Side-chain requirements for a nanobody against a bacterial DUF4440 domain-containing protein

An arginine projecting from a strand is the most distinctive residue of the binding site on this bacterial DUF4440 domain-containing protein. Beside it lie helices that present alanines, larger hydrophobic side chains and glutamates.

Target sequence: MDDKGEIVELALAWAEAIVSNDAAAIGAFMADEWVIVGPDGATSRADFLALVASGDLAHDAMHGIGDARVETYGATALYTARMLNSGHFRGQAFTADEWTTDVFVRRGTRWHCVLSHVTGAT

Starting nanobody: DVQLVESGGGLVQPGGSLRLSCVASGFNIRIYYMGWVRQAPGKGLEWVSEISPAGSTYYADSVKGRFAISRDNAKNTLYLQMNRLKPEDTAVYYCARGEVDRGNFDYAGQGTQVTVSS

Co-folded model of the target and the binder:
């Protein structure tokens, strides 16, 4: 499997982990320095996973709409997809339709996400 | 609870083959890097092989072309097919679940002994 195929399959496995709401499984895709950047700023790996572990954040669906764009630059890969997702945040239901870019870095044999950036699709 | 249980080790002559199995419970192996490490008598741990969540496989140079890692996600089971075994392959083999930091594992089983001798 080439690097682009690897990244597509990793992104699918990560979405599955997110919907499982298992903080350890979700974190296995993230480098220690991972952050997610959205309209309200950056959330660290530790803070994101703490929200999952406490149950304050839970997803019940996450899937791509249309084709993903994958570009590789040696040990760096950019995965961009439109993601429809839903769940609850502190008891309040949400749905989100977002353009997401995930930046993956290969260290040894493993790809890990170092940055996720999201913006509303609508 | 996370648990990994290895089996399939034994005594085999040089040139022989063995298939190791590792049954996982408490998590889905589908979404983790999974691997095999080994420890020869009096030696440190040696990374042997790894399979990514995408199904890509990686091998140490010392086993490349002789060993094959695979998994059955429906059975939550990891395998290591070992062919053309050499005395240098004698070790306790551990199944391991990958951790974020390069080559690290956060869980490993109790191990299964492989002995290659005449």
């Amino acid at each position: 499997m080439d690097d682009k195929g690897e990244i597509v399959e990793l992104a699918l496995a990560w979405a599955e982990a997110i919907v499982s709401n298992d903080a350890a499984a979700i974190g296995a895709f993230m480098a220690d320095e991972w952050v997610i950047v959205g309209p309200d700023g950056a959330t660290s790996r530790a803070d994101f996973l703490a929200l999952v572990a406490s149950g304050d954040l839970a997803h019940d669906a996450m899937h791509g709409i249309g084709d993903a764009r994958v570009e590789t630059y040696g040990a760096t890969a950019l995965y961009t997809a439109r993601m429809l997702n839903s769940g609850h945040f502190r008891g309040q239901a949400f749905t989100a339709d977002e353009w997401t870019t995930d930046v993956f870095v290969r260290r040894g044999t493993r790809w890990h996400c170092v940055l996720s950036h999201v913006t509303g699709a609508t | 609870d996370v648990q990994l249980v290895e089996s399939g080790g034994g005594l085999v002559q040089p040139g022989g083959s063995l298939r190791l199995s590792c049954v996982a419970s408490g998590f889905n192996i589908r979404i983790y890097y999974m691997g095999w490490v080994r420890q020869a008598p009096g030696k440190g741990l040696e990374w042997v092989s790894e399979i990514s969540p995408a199904g890509s496989t990686y091998y140490a140079d010392s086993v490349k072309g002789r060993f094959a890692i695979s998994r059955d996600n429906a059975k939550n089971t990891l395998y290591l097919q070992m062919n053309r075994l050499k005395p240098e392959d004698t070790a306790v083999y551990y199944c391991a679940r990958g951790e974020v930091d390069r080559g690290n594992f956060d869980y490993a089983g109790q191990g299964t002994q492989v002995t290659v001798s005449s």

None of these binders has been made or assayed; all structures and binding effects are predictions. Residues are numbered sequentially along each chain, not by an antibody scheme.

Initially, binder R30, I31 and Y32 in CDR1 lie against the target helices, CDR2 meets target E6, E9 and L10, and binder E50 pairs with the arginine, target R110. Each mutant is compared with the parent, the best design so far, and its mutations are kept only if it replaces that parent.

1. I31->M + A54->N + F105->Q. Binder I31 rests on target E16, A17, A25 and F29, A54 on target E6 and E9, and F105 grazes target R110. Under these mutations, predicted binding is far worse. No reliable pose emerges, so the loss cannot be traced to particular contacts.

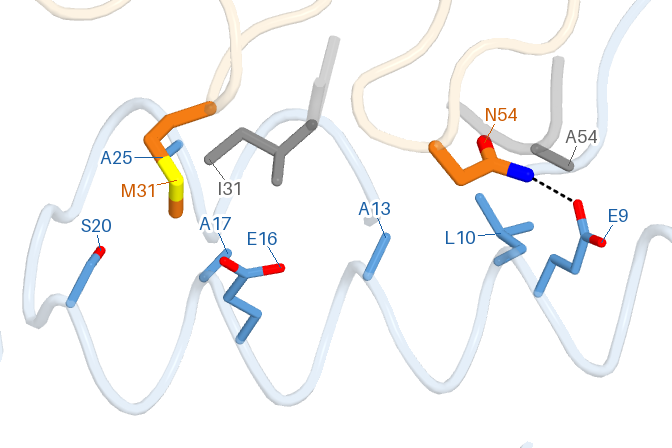
I31->M + A54->N near target E9, E16, A17 and A25, with old side chains gray, new ones orange and target residues blue. These views use one predicted model apiece and draw its polar contacts as dashes; the description keeps to bonds found in a majority of the models.

2. G103->Q. Binder G103, in CDR3, only brushes target R110. The mutant shows approximate parity in predicted affinity, and the parent stays. Q103 hydrogen-bonds to the backbone of target R107, and the binder's V100 backbone to target H112, without evident net benefit.

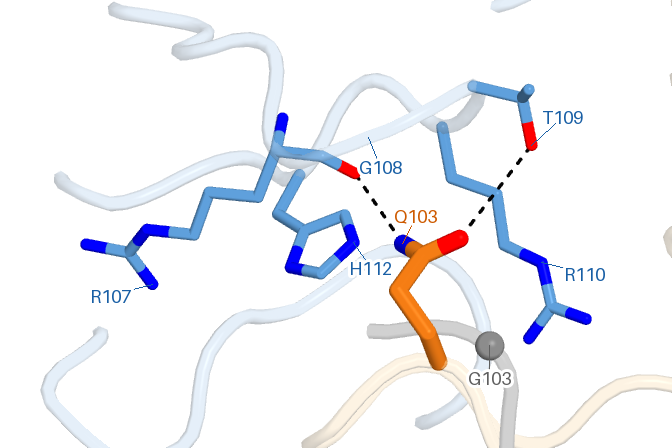
G103->Q with target R107, R110 and H112.

3. G98->R. Binder G98 has marginal contact with target R110. The mutation likely makes the nanobody a looser binder than the parent. Although binder Y58 gains a hydrogen bond to target E6, R98 places a positive charge near target R110, which suggests repulsion.

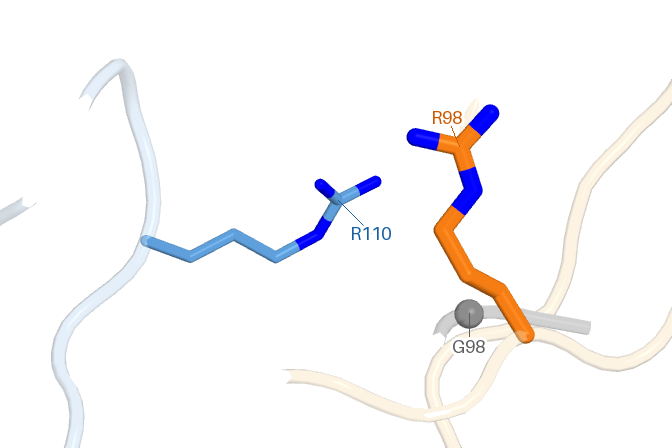
G98->R beside target R110.

4. E99->Q + D101->E. In CDR3, E99 scarcely reaches target R110, and D101 sits near the like-charged target D32. The computed outcome is positive for binding, and this mutant becomes the parent. Q99 contacts target A28 and hydrogen-bonds to its backbone and to target H112, while E101 forms a salt bridge with target R110. Binder Y58 adds contacts with target E6 and R110. Trading repulsion for attraction plausibly helps, but neither mutation is isolated.

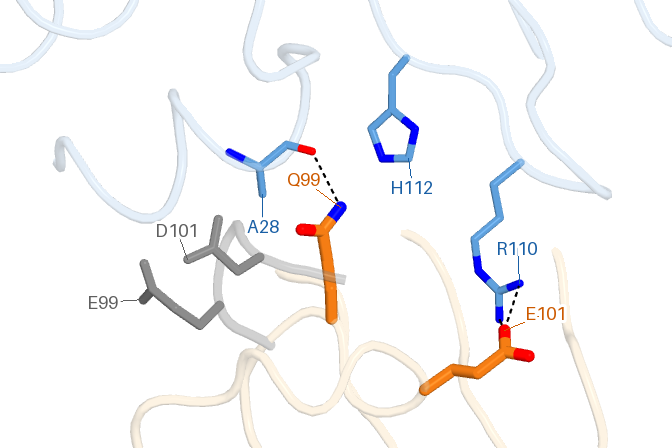
E99->Q + D101->E with target A28, R110 and H112, the old binder superposed on the new pose.

5. Y33->L. In the current parent, Y33 lies against target A28. The binder with leucine is predicted to be a much weaker hit. It has no dependable pose, and the contacts do not explain so large an effect.

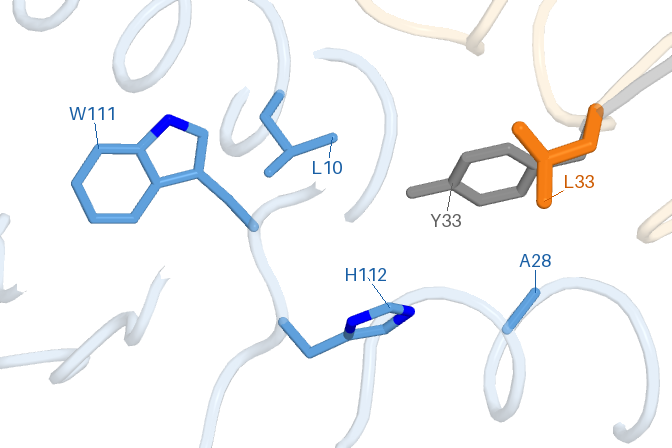
Y33->L with target L10, A28, W111 and H112.

6. N28->T + Y33->S + S52->N. Binder Y33 touches target A28, whereas N28 and S52 have no persistent partner in this parent. Predicted binding goes up, and all three mutations carry forward. N52 hydrogen-bonds to target E6, T28 and S33 make no stable contact, and binder Q99 stops packing against target A28. The longer amide at 52 may reach the carboxylate more readily than serine, though its share of the gain is unknown.

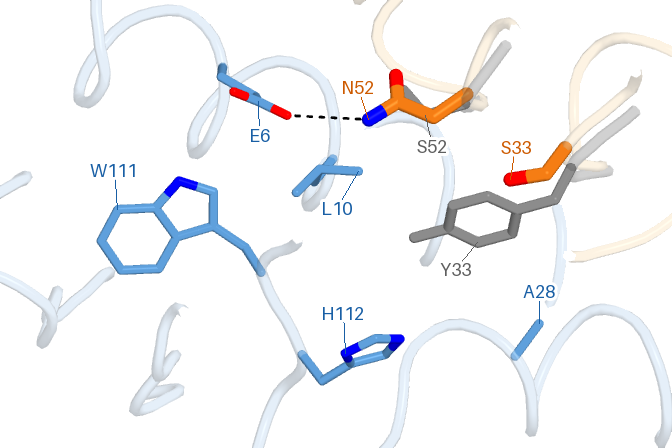
Y33->S + S52->N with target E6, L10 and A28.

7. Q99->E. Binder Q99 hydrogen-bonds to the backbone of target A28. Under this reversion, modelled binding is better, and the mutant becomes the parent. E99 packs against and hydrogen-bonds to target H112, while binder Y32 gains contact with target A24 and a hydrogen bond to the target A25 backbone. A carboxylate probably suits the histidine and nearby arginine. This hints that D101->E drove the gain in mutant 4, although the background has since changed.

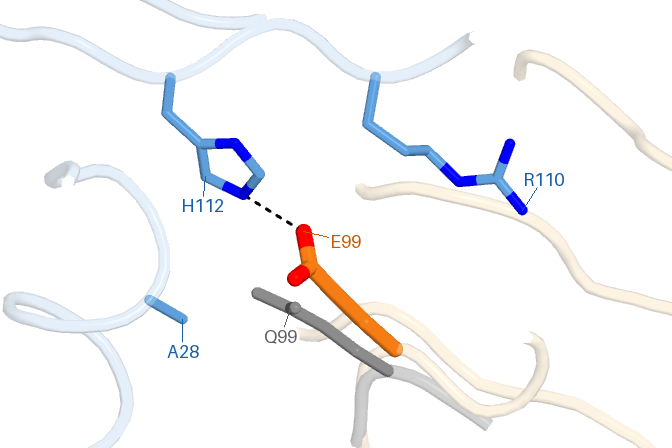
Q99->E with target A28, R110 and H112.

8. S33->W. Binder S33 has no lasting target contact. The mutant shows a loss in predicted affinity. W33 packs against target L10, A28, F29 and R110, but binder Y58 and E99 lose their hydrogen bonds to target T109 and H112, respectively. The bulky indole may gain its contacts by displacing more useful ones.

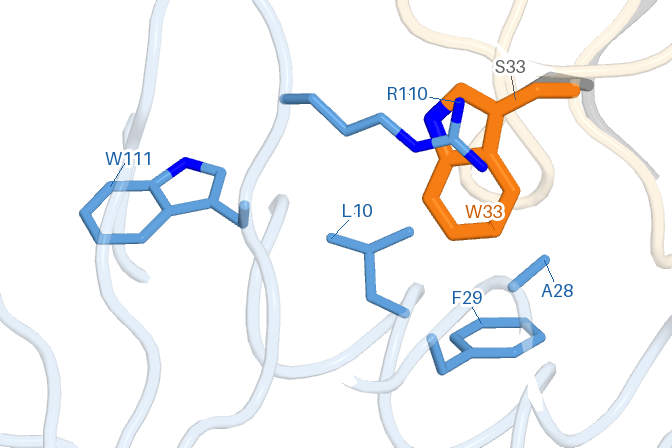
S33->W with target L10, A28, F29 and R110.

9. E50->Q + N52->Y + Y58->S. Binder E50 pairs with target R110, and N52 bonds to target E6. Binder Y58 lies across target T109 and R110, hydrogen-bonding to target E6 and the T109 backbone. These mutations likely make a far looser binder. No credible pose is found, perhaps because neighboring polar anchors disappear together.

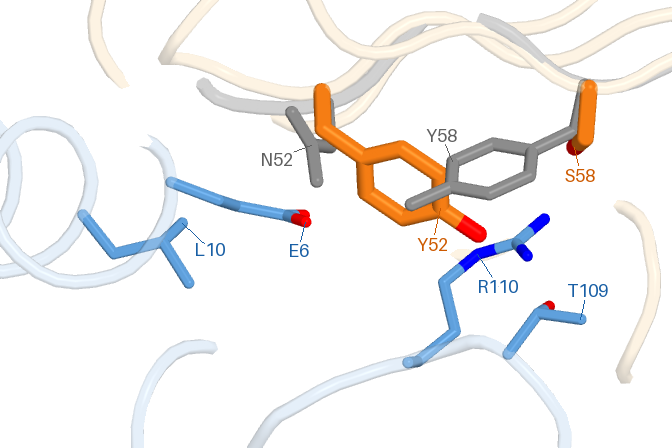
N52->Y + Y58->S with target E6, T109 and R110, the mutant superposed on the parent's pose.

10. Y32->L + Y58->Q. Binder Y32 covers target D22, A24 and A25, hydrogen-bonding to D22 and the A25 backbone; binder Y58 spans target E6, T109 and R110. The computed outcome is strongly negative for binding. L32 retains only target A25, Q58 only target T109, and binder S56 loses its bond to target E6. Neither replacement appears to reproduce tyrosine's combination of broad packing and hydrogen bonding.

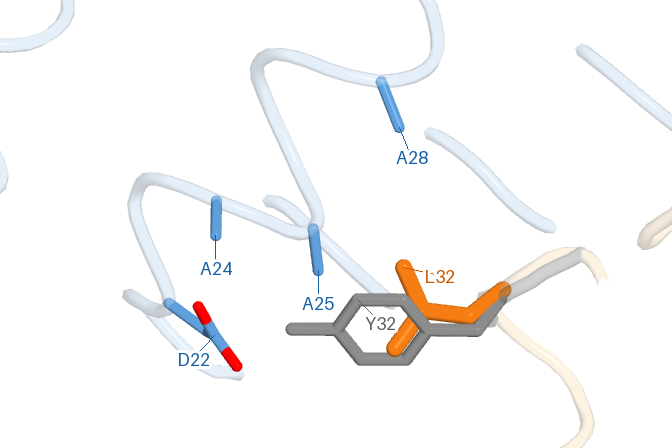
Y32->L with target D22, A24, A25 and A28.

11. A54->G + Y58->V + V100->P. Binder A54 rests on target E9 and L10, Y58 links target E6, T109 and R110, and V100 has no regular partner. This binder is modelled as a far weaker hit than the parent. G54 hardly meets the helix, V58 keeps only target T109, and P100 remains unengaged. New salt bridges, from binder R30 to target E9 and binder E99 to target R110, apparently cannot compensate.

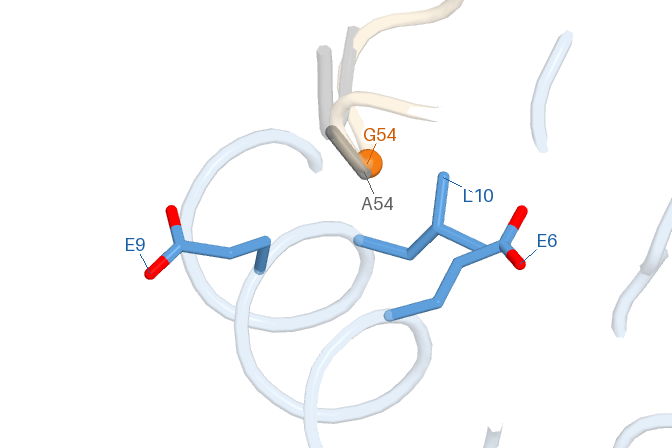
A54->G with target E6, E9 and L10.

12. A54->G + S56->V + Y58->I. Binder A54 and Y58 have the contacts just described, and S56 hydrogen-bonds to target E6. Expected binding goes down sharply. G54 and I58 only skim the target, while V56 touches target E6 without a hydrogen bond. Replacing hydroxyl donors with hydrocarbon beside a carboxylate is probably costly.

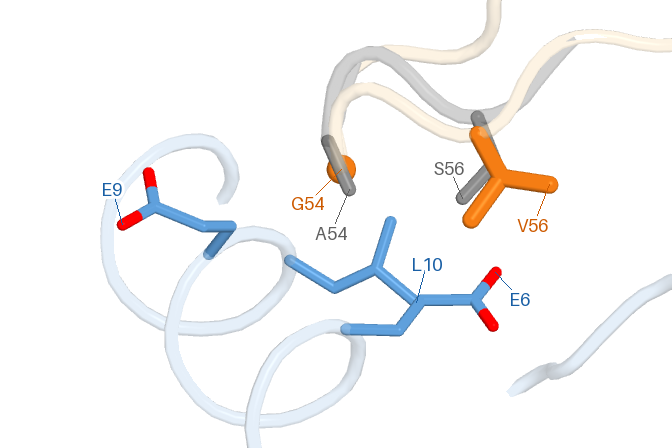
A54->G + S56->V with target E6, E9 and L10.

13. A54->G + Y58->S. Binder A54 again starts on target E9 and L10, and Y58 on target E6, T109 and R110. Under this pair, predicted binding is far worse. Both smaller residues nearly lose contact, and binder I31 and Y32 give up interactions with target A25. A large loss thus needs no mutation at 56 or 100, but the effects of 54 and 58 remain unseparated.

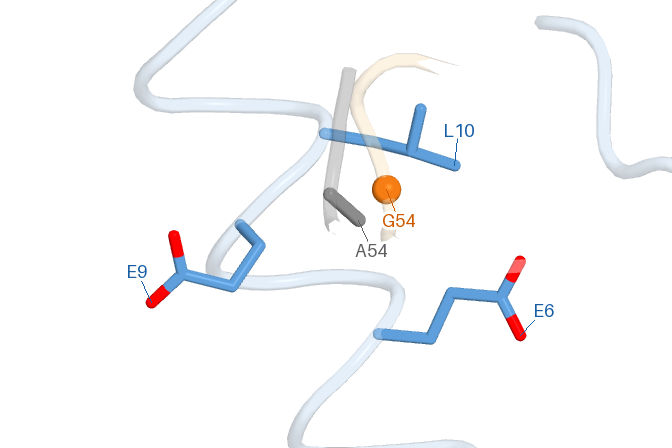
A54->G beside target E6, E9 and L10.

14. E50->Y + S56->K. Binder E50 forms a salt bridge with target R110, and S56 a hydrogen bond with target E6. The mutant shows a large loss in predicted affinity and cannot be placed reliably. Lysine could in principle pair with target E6, but added bulk or the missing acid at 50 may outweigh that.

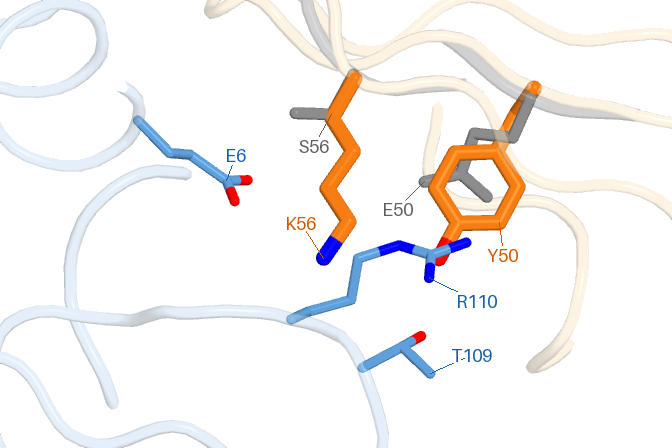
E50->Y + S56->K with target E6, T109 and R110, the mutant superposed on the parent's pose.

15. R30->Y + E99->R + E101->D. Binder R30 rests on target A13 and pairs with target E16, E99 bonds to target H112, and E101 pairs with target R110. The mutations likely make the nanobody a much looser binder. The pose changes: Y30 meets target E6, L10, R110 and W111, R99 grazes target D22, and D101 is unengaged. The original charge pattern may help orient the binder.

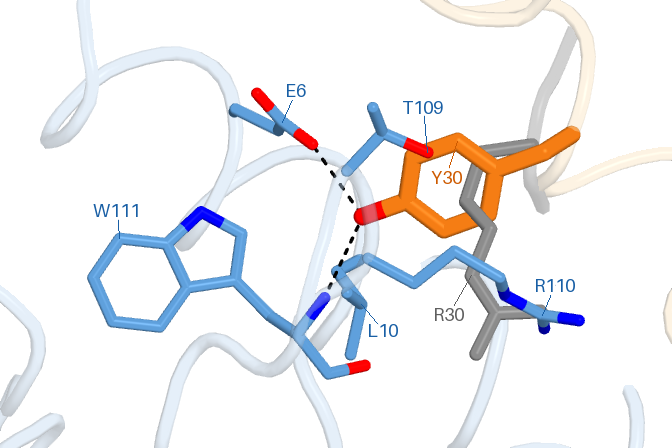
R30->Y with target E6, L10, R110 and W111, the old binder superposed on the new pose.

16. Y32->I + P53->Q. Binder Y32 engages target D22, A24 and A25, and P53 sits against target F29. Computed against the parent, the outcome is strongly negative for binding. Q53 still reaches target F29, but I32 makes only glancing contacts. Losing the tyrosine's packing and hydrogen bonds is a plausible cause, though removing proline could also loosen CDR2.

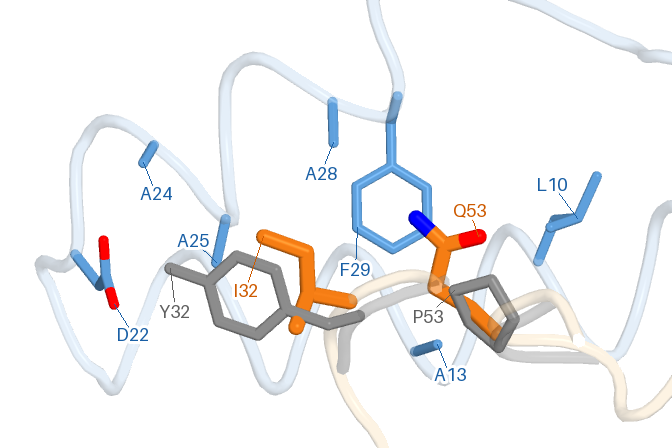
Y32->I + P53->Q with target D22, A24, A25 and F29.

17. N52->S + E101->D + R102->T. Binder N52 bonds to target E6, E101 pairs with target R110, and R102 brushes target H112. This binder is predicted to be a far weaker hit, with no well-defined pose. The shorter side chains at 52 and 101 may fall short of their partners, although the starting design docks with both, so context or R102->T may matter.

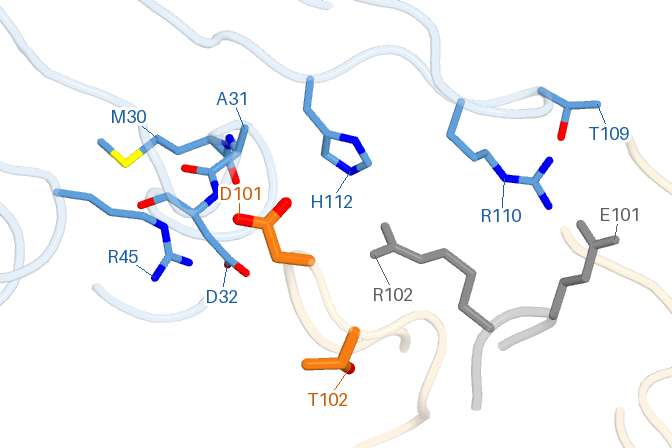
E101->D + R102->T with target D32, R110 and H112, the mutant superposed on the parent's pose.

18. I31->P + E99->R. Binder I31 lies on target E16, A17 and A25, and E99 bonds to target H112. Modelled binding goes down steeply, and no trustworthy pose remains. Proline may distort CDR1, and arginine may be repelled by target R110.

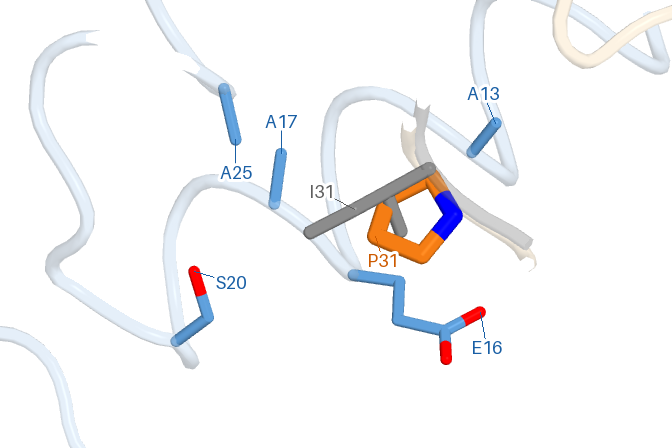
I31->P with target A13, E16, A17 and A25.

19. Y32->F + N52->Q + Y58->H. Binder Y32 hydrogen-bonds to target D22 and A25, N52 to target E6, and Y58 to target E6 and T109. Under these mutations, predicted binding is worse. F32 still packs against target A24 and A25, and H58 against target T109, but neither keeps its hydrogen bonds; Q52 bonds instead to the target T109 backbone. The milder loss than in mutant 10 suggests that rings preserve part of the tyrosines' contribution.

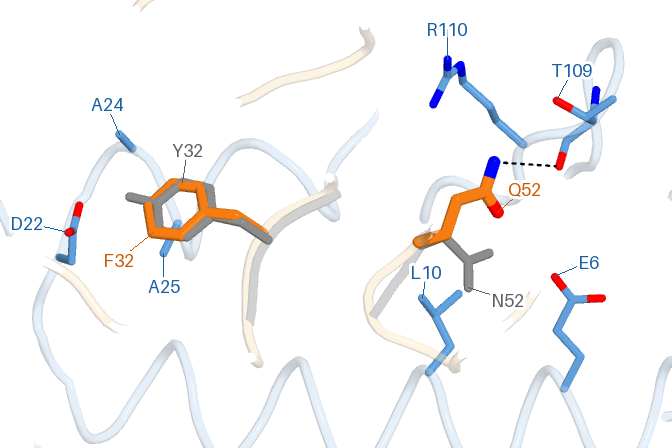
Y32->F + N52->Q with target E6, D22, A25 and T109.

The best design overall is mutant 7, which differs from the start by N28->T + Y33->S + S52->N + D101->E. It is predicted to bind far better than the starting nanobody, through a confidently modelled interface.

Final sequence: DVQLVESGGGLVQPGGSLRLSCVASGFTIRIYSMGWVRQAPGKGLEWVSEINPAGSTYYADSVKGRFAISRDNAKNTLYLQMNRLKPEDTAVYYCARGEVERGNFDYAGQGTQVTVSS

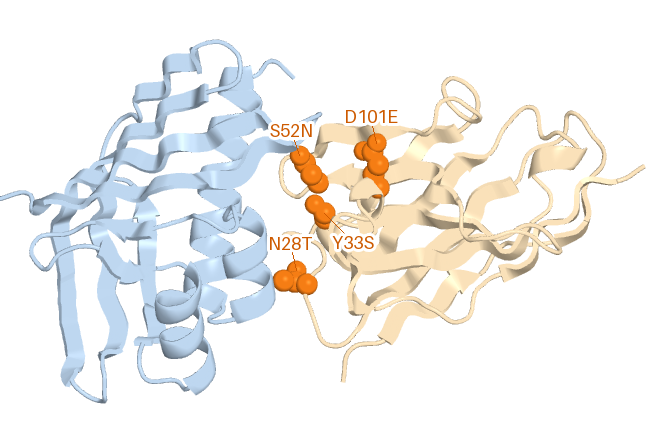
The whole final complex, with the target pale blue, the binder pale orange and side chains that differ from the start as orange spheres.

The predictions favor acidic side chains facing the target's strand residues: glutamates at binder 50 and 101 for target R110, and at 99 for target H112. Around target E6 they favor neutral hydrogen-bond donors, namely binder N52, S56 and Y58. Tyrosine appears to suit binder 58 and 32 because it both packs and hydrogen-bonds, at target T109 and around target D22 and A25, respectively. Along the helices, the preferred binder pairs R30 with target E16 and packs with nonpolar I31, P53 and A54, while keeping a small serine at 33.

Single mutations argue against arginine at binder 98, glutamine at 99, and leucine or tryptophan at 33. Combined mutations, whose individual effects are less certain, argue against replacing Y32 or Y58, reducing A54 to glycine, or removing or reversing the interface charges. In these models, extra contacts are no advantage when they come at the expense of the existing hydrogen bonds.